Researcher: The target is a GNAT family acetyltransferase from Streptomyces sp. PsTaAH-137: MNCGPNAIRTDTVGTTGLLAVERKESRDVIGYCGLIDTGRGATGEPEIAFELLKRSQRRGYATEASLAVLEWARSSGYERLWATVWDWNTASRRVLAKIGFTETDRKEVDPVRGTTLFVTLRL

The starting binder is this nanobody: QVQLQESGGGLVQAGGSLRLSCAASGTLVSLLPLGWYRQAPGKEREFVATITADGDTNYADSVKGRFTISRDNAKNTVYLQMNSLKPEDTAVYYCAVIFRGGFQAPYKIVYWGQGTQVTVSS

Predicted complex (target, then binder):
Amino acid sequence: MNCGPNAIRTDTVGTTGLLAVERKESRDVIGYCGLIDTGRGATGEPEIAFELLKRSQRRGYATEASLAVLEWARSSGYERLWATVWDWNTASRRVLAKIGFTETDRKEVDPVRGTTLFVTLRL
Amino acid sequence: QVQLQESGGGLVQAGGSLRLSCAASGTLVSLLPLGWYRQAPGKEREFVATITADGDTNYADSVKGRFTISRDNAKNTVYLQMNSLKPEDTAVYYCAVIFRGGFQAPYKIVYWGQGTQVTVSS
């Protein structure tokens, strides 16, 4: 899986970067990935973002996409990334921990939709 | 960069229909979730509908069964078909580009259009 300059223009969709997720074998685009600045973190400490098309989803692609974004962010000189995750989504919280993210005290509570946890990773 | 251009607003009597269009331009826009939001005078902007690149839709309860969101990825255009309009639907309708944080995190709005006015008279 490739989430780097070969798959993408550096177009900024109001974000630090937006990349296509491309399978290396077939060279088809299967989603987007990138770094977004939602104004909720410090400047220069963006949040990782990605979403894969349903018909291209496979077990492990989310982990692979996140590792590709981390590699790109490190090579681009970023020092800290953020991610957000629902508190009830224990599977995703475990994946984030395995990749090296640490849960913080920061959260946002939505009385209808639940609690969003903020997690972070120093590069 | 992404640019969003809404059209199709206007004045319509209660019970009538309108179809809003939003032409999106920019690299990779066909991969991004798109949505419609609205803002009535003196109120906060509120969610109306979203559609993913795969065509999955979500609606606010107040419009379910009356509004339909759709997209044409070849034209990078998203539509909102509004049927059975009520005076309460009067608002400026905004097209939006939405990002989702990884790991199924909440959606975040990244770009807004300029808006198109919909006025529903009784």

Where do they meet?

Modeller: The nanobody's CDR1 loop lies against target Leu18, Ala20, Val29 and Tyr32, while CDR2 meets target Leu53 and Lys54. CDR3 pairs its backbone with target Ile48 and Phe50, reaches target Trp86, and sets its own Phe103 against target Phe50, Val95 and Leu96. Numbering is sequential along each chain, with no antibody scheme. The structures are predictions, and every change in binding is computed from them rather than measured.

Researcher: With the start as our working design, what do G26Y and P106N do together?

Modeller: Binder Gly26 has no stable contact, while Pro106 rests on target Trp86 and Thr116. The pair is predicted to impair binding, so we drop it. The mutant has no reliable placement on the target. Losing glycine's flexibility or proline's rigidity could disturb a loop, but neither mutation can be singled out.

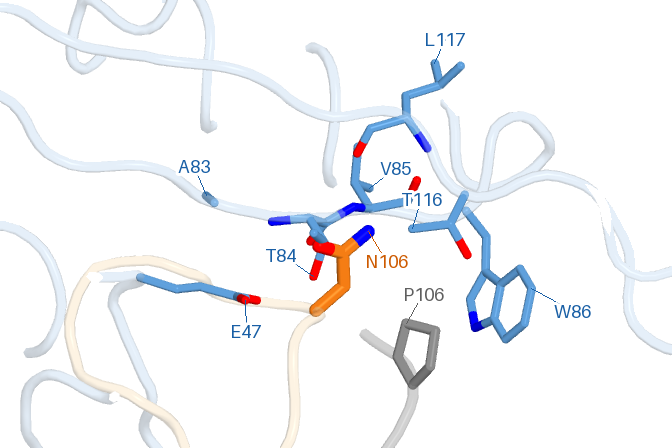
P106N is overlaid on the earlier pose near target Trp86 and Thr116, with the old side chain gray, the new one orange and target residues blue. Each close-up shows one of several predicted models, with close polar atoms joined by dashes; the text counts only contacts that most of the models share.

Researcher: What about T27K?

Modeller: Binder Thr27 only grazes target Val13 and Leu18. Binding is predicted to stay about the same, so threonine remains. The lysine finds no lasting partner, and binder Pro33 loses contact with target Tyr32. The added charge probably sits too far out to matter.

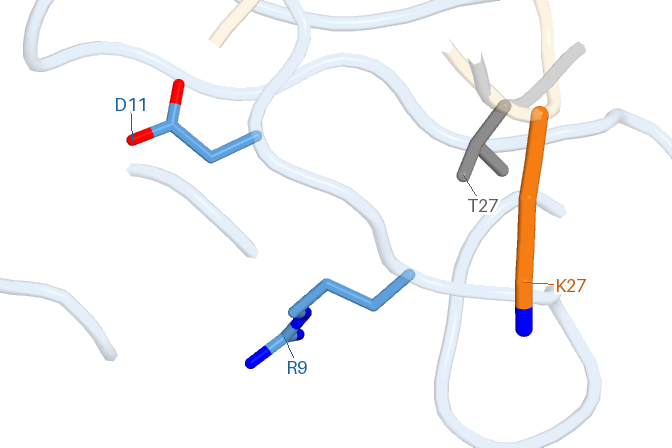
T27K is shown with target Arg9 and Asp11.

Researcher: And F99A, in CDR3?

Modeller: Binder Phe99 lies against target Leu18 and Ile36. The mutation is predicted to improve binding and joins the working design. Alanine still reaches target Ile36 and now meets Tyr32 in place of Leu18. The ring may have been too bulky, with a methyl group letting the loop settle more comfortably on this hydrophobic patch.

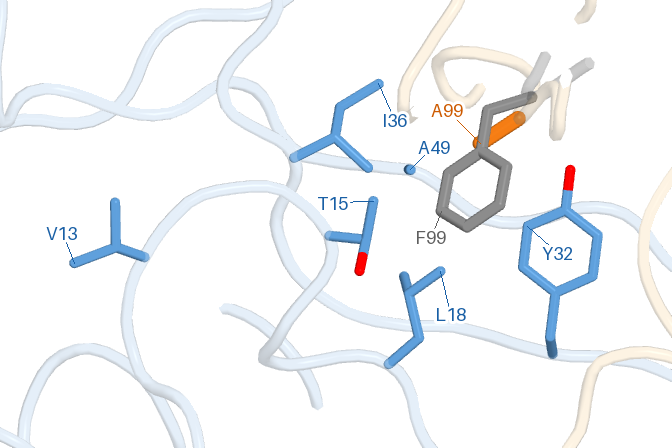
F99A is shown among target Leu18, Tyr32 and Ile36.

Researcher: How does L31N fare?

Modeller: Binder Leu31 touches target Ala20 and Val29. Predicted binding is essentially unchanged, and leucine stays. Asparagine keeps the Val29 contact as the pose shifts. Binder Gly102 gains a backbone hydrogen bond to target Phe50, while binder Leu32 leaves target Leu18, so gains and losses may cancel.

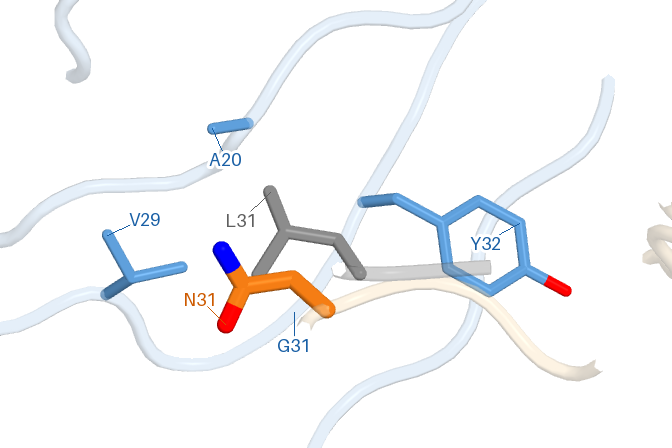
L31N appears beside target Ala20, Val29 and Tyr32.

Researcher: What happens with A105L?

Modeller: Binder Ala105 lightly brushes target Glu47, Thr84 and Trp86. Leucine is predicted to diminish binding sharply and is discarded. It presses against target Thr84, Val85 and Trp86, but binder Tyr107 loses both its hydrogen bond and its packing with target Glu51. The extra bulk probably displaces the neighbouring stretch of loop.

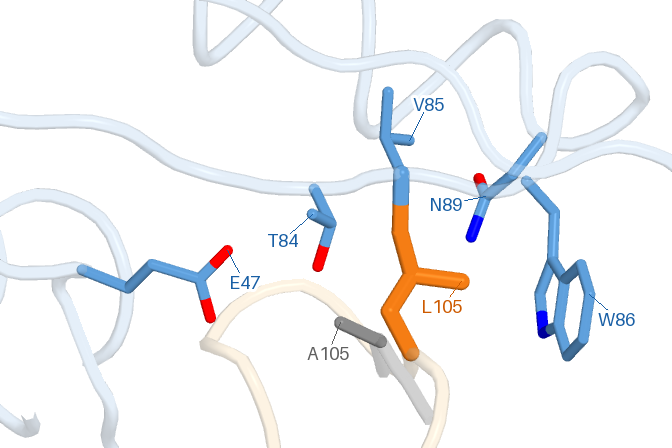
A105L is shown with target Thr84, Val85 and Trp86.

Researcher: What does G101T do?

Modeller: Binder Gly101 skims the target strand from Glu47 to Phe50. The mutant is predicted to bind about as well, so glycine stays. Threonine contacts target Ile36 and forms hydrogen bonds with target Glu47 and Thr84. Those bonds may only repay the cost of stripping water from the polar groups.

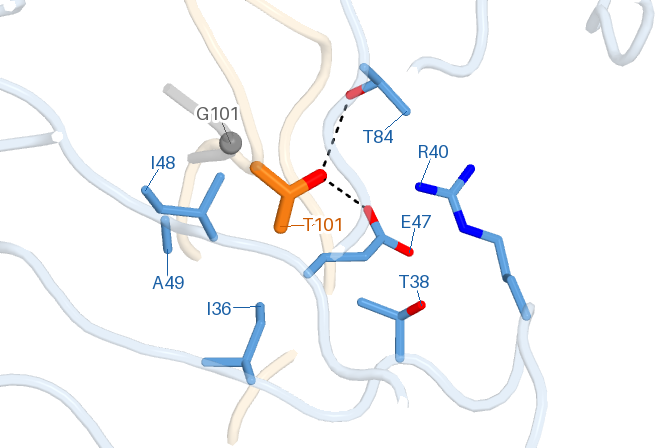
G101T appears with target Ile36, Glu47 and Thr84.

Researcher: And R100K?

Modeller: Binder Arg100 forms a salt bridge with target Glu51, and its backbone hydrogen bonds to target Tyr32 and Phe50. The swap is predicted to impair binding, so arginine is retained. Lysine preserves the backbone bonds and still touches Glu51, but the salt bridge goes, as does binder Tyr107's packing there. Arginine's longer reach and flat charged group probably fit this spot better.

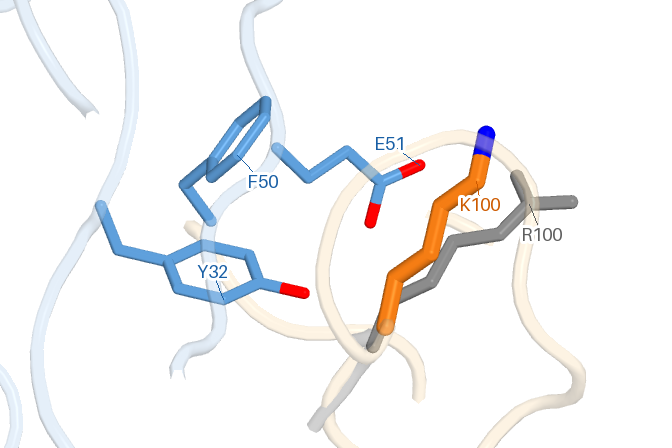
R100K is shown with target Tyr32, Phe50 and Glu51.

Researcher: What about D54F with V110N?

Modeller: Binder Asp54 sits against target Leu53 and Lys54, hydrogen bonding to the latter's backbone, while binder Val110 hardly reaches target Gly14. Together the mutations are predicted to impair binding severely, and neither is kept. No dependable pose emerges. Phenylalanine cannot supply aspartate's hydrogen bond, a plausible cause, but V110N could also be responsible.

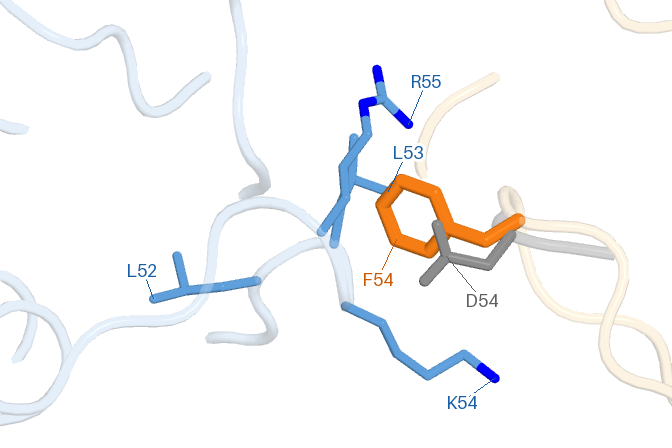
D54F is overlaid on the earlier pose near target Leu53 and Lys54.

Researcher: How does L32I compare?

Modeller: Binder Leu32 contacts target Leu18 and Tyr32. Binding is predicted to hold steady, and leucine stays. Isoleucine retains only Tyr32, and binder Leu28 slips off target Leu19 and Ala20. A hydrophobic side chain against that tyrosine may be enough.

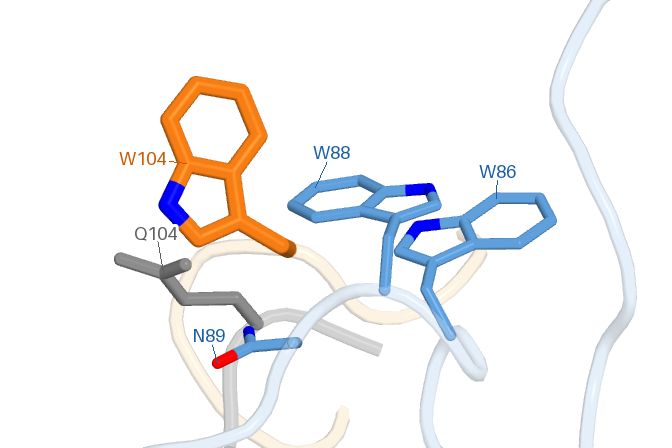
L32I appears with target Leu18 and Tyr32.

Researcher: What does L31D do?

Modeller: Binder Leu31 still rests on target Ala20 and Val29. Aspartate is predicted to leave binding much as it is and is not adopted. It makes only glancing contacts, and the pose shifts, again giving binder Gly102 a backbone bond to target Phe50. As with asparagine, rearrangement seems to compensate for lost packing.

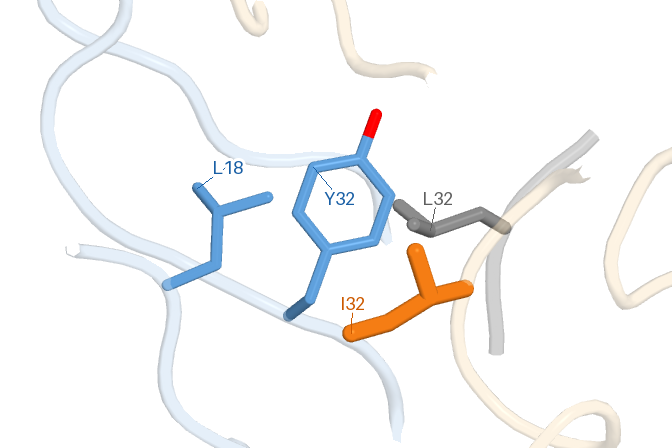
L31D is shown beside target Ala20, Val29 and Tyr32.

Researcher: And L32E, one residue along?

Modeller: Binder Leu32 leans on target Leu18 and Tyr32. Glutamate is predicted to diminish binding greatly, so it is rejected. The mutant cannot be placed with confidence, leaving no contacts to interpret. Since isoleucine is tolerated, the likely problem is putting a charge against a hydrophobic surface.

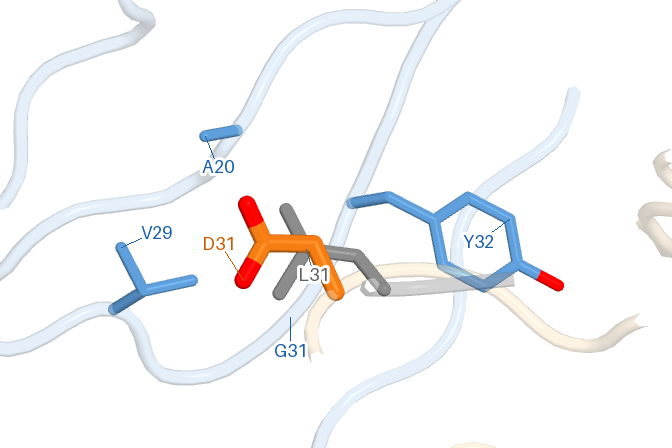
L32E is shown with target Leu18 and Tyr32.

Researcher: What comes of L28A?

Modeller: Binder Leu28 touches target Leu19 and Ala20. Little change in binding is predicted, and the working design stands. Alanine meets target Ile8 instead, which suggests that leucine's particular contacts are dispensable.

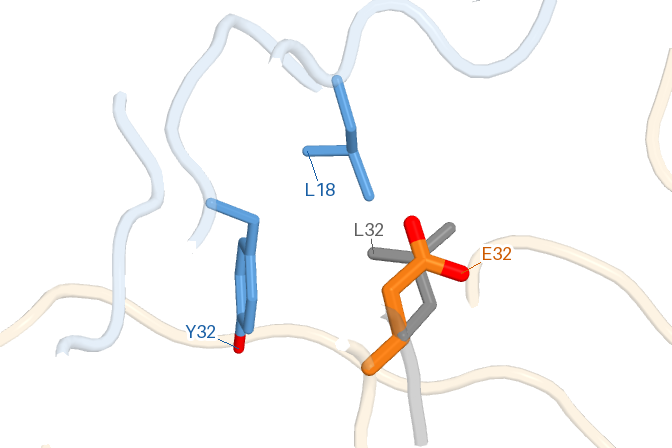
L28A is the next view's subject.



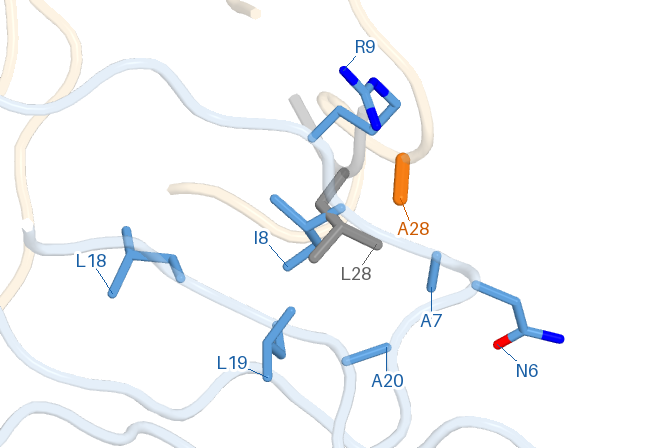
L28A appears with target Ile8, Leu19 and Ala20.

Researcher: What about T27S with L28Y?

Modeller: Binder Thr27 has no regular partner, and Leu28 lies on target Leu19 and Ala20. The pair is predicted to have little effect on binding and is set aside. Serine stays unengaged, tyrosine contacts target Ala20 and Val29, and binder Leu32 loses target Leu18. This part of CDR1 appears to accept very different sizes.

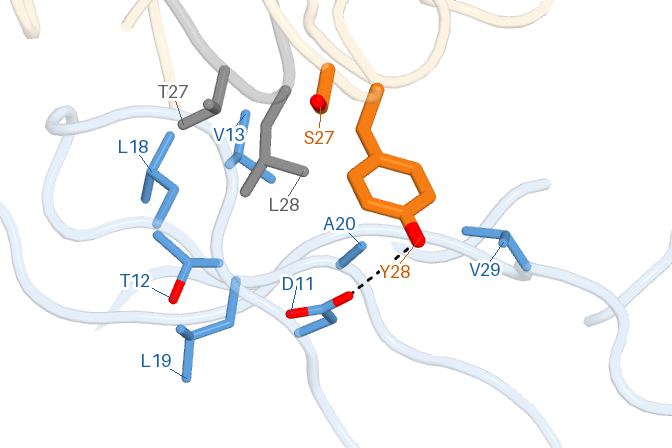
T27S and L28Y are shown with target Leu18, Ala20 and Val29.

Researcher: How does P106W fare?

Modeller: In the working design, binder Pro106 rests on target Trp86. The mutant is predicted to bind comparably, so proline stays. In a shifted pose, tryptophan contacts target Ile36, Thr38 and Glu47 and hydrogen bonds to Glu47 and Thr84. Binder Gln104 and Tyr107 lose their bonds to target Trp86 and Glu51, respectively, so one set of interactions probably just replaces another.

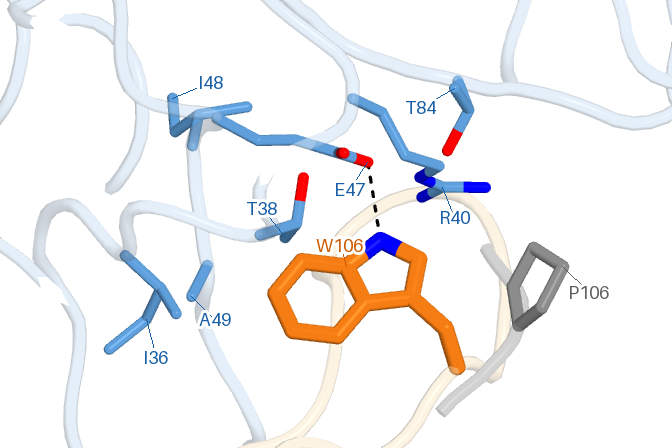
P106W appears among target Ile36, Thr38, Glu47 and Thr84.

Researcher: And T27W with L31I?

Modeller: Binder Thr27 lacks a lasting contact, while Leu31 touches target Ala20 and Val29. The pair is predicted to boost binding, and both enter the working design. Tryptophan grazes target Val13 and Leu18, and isoleucine sits on target Val29 and Gly31, though binder Leu28 and Leu32 lose some packing. A better hydrophobic fit is possible, but the contacts do not clearly explain the gain, and neither mutation can be credited alone.

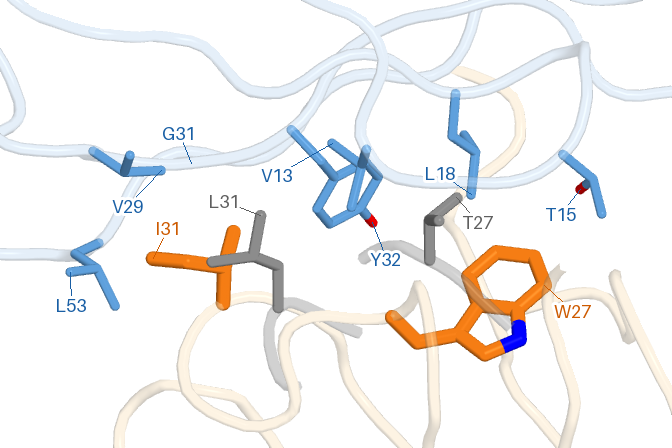
T27W and L31I are shown with target Val13, Leu18, Val29 and Gly31.

Researcher: What does P106R do?

Modeller: Binder Pro106 again lies against target Trp86. Arginine is predicted to improve binding greatly and is kept. It sits near target Arg40, a like charge, which does not explain the gain, and binder Arg100 loses its salt bridge. The benefit may be indirect: binder Phe103 adds contacts with target Ile48 and Val85, and binder Ala99 with target Leu18. Removing proline seems insufficient by itself, since tryptophan brings no gain.

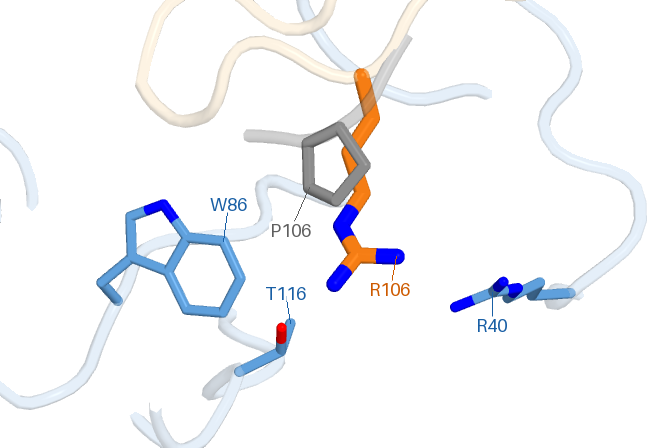
P106R is shown with target Arg40, Trp86 and Thr116.

Researcher: Which design comes out best overall?

Modeller: The one carrying T27W, L31I, F99A and P106R, which has a confidently modelled interface and is predicted to bind far better than the start: QVQLQESGGGLVQAGGSLRLSCAASGWLVSILPLGWYRQAPGKEREFVATITADGDTNYADSVKGRFTISRDNAKNTVYLQMNSLKPEDTAVYYCAVIARGGFQARYKIVYWGQGTQVTVSS

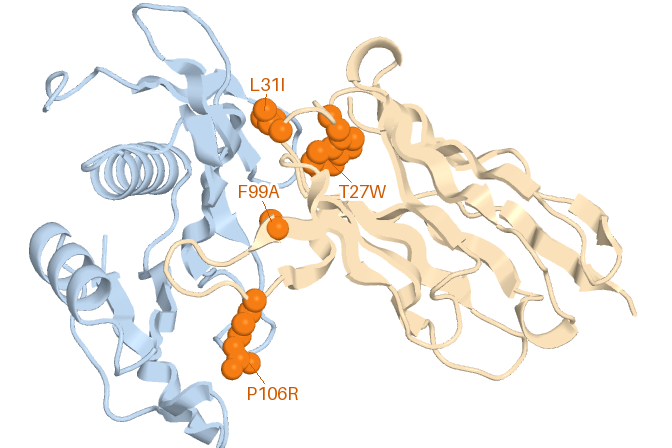
The whole final complex shows the target in pale blue and the binder in pale orange, with side chains that differ from the start as orange spheres.

Researcher: What does this target want from a binder?

Modeller: The predictions favor an interface centred on CDR3. Binder Phe103 fills a largely hydrophobic site formed by target Ile48, Phe50, Val85, Ser92, Val95 and Leu96, binder Gly102 pairs with the target backbone, and binder Tyr107 bonds to target Glu51, although none of these three is varied. Around them, the binder does best with small residues at 99 and 105, arginine at 100 and 106, and glutamine at 104, which ends up hydrogen bonded to target Thr84 and Thr116.

Elsewhere, the predictions favor a hydrophobic binder residue at 32 against target Tyr32, and binder Trp27 with Ile31 as a pair, while binder Asp54 and Asp56 remain at target Lys54. Binder positions 28 and 31 are forgiving. The changes to avoid are glutamate at 32, lysine at 100, extra bulk at 104 or 105, and the pairs G26Y with P106N and D54F with V110N.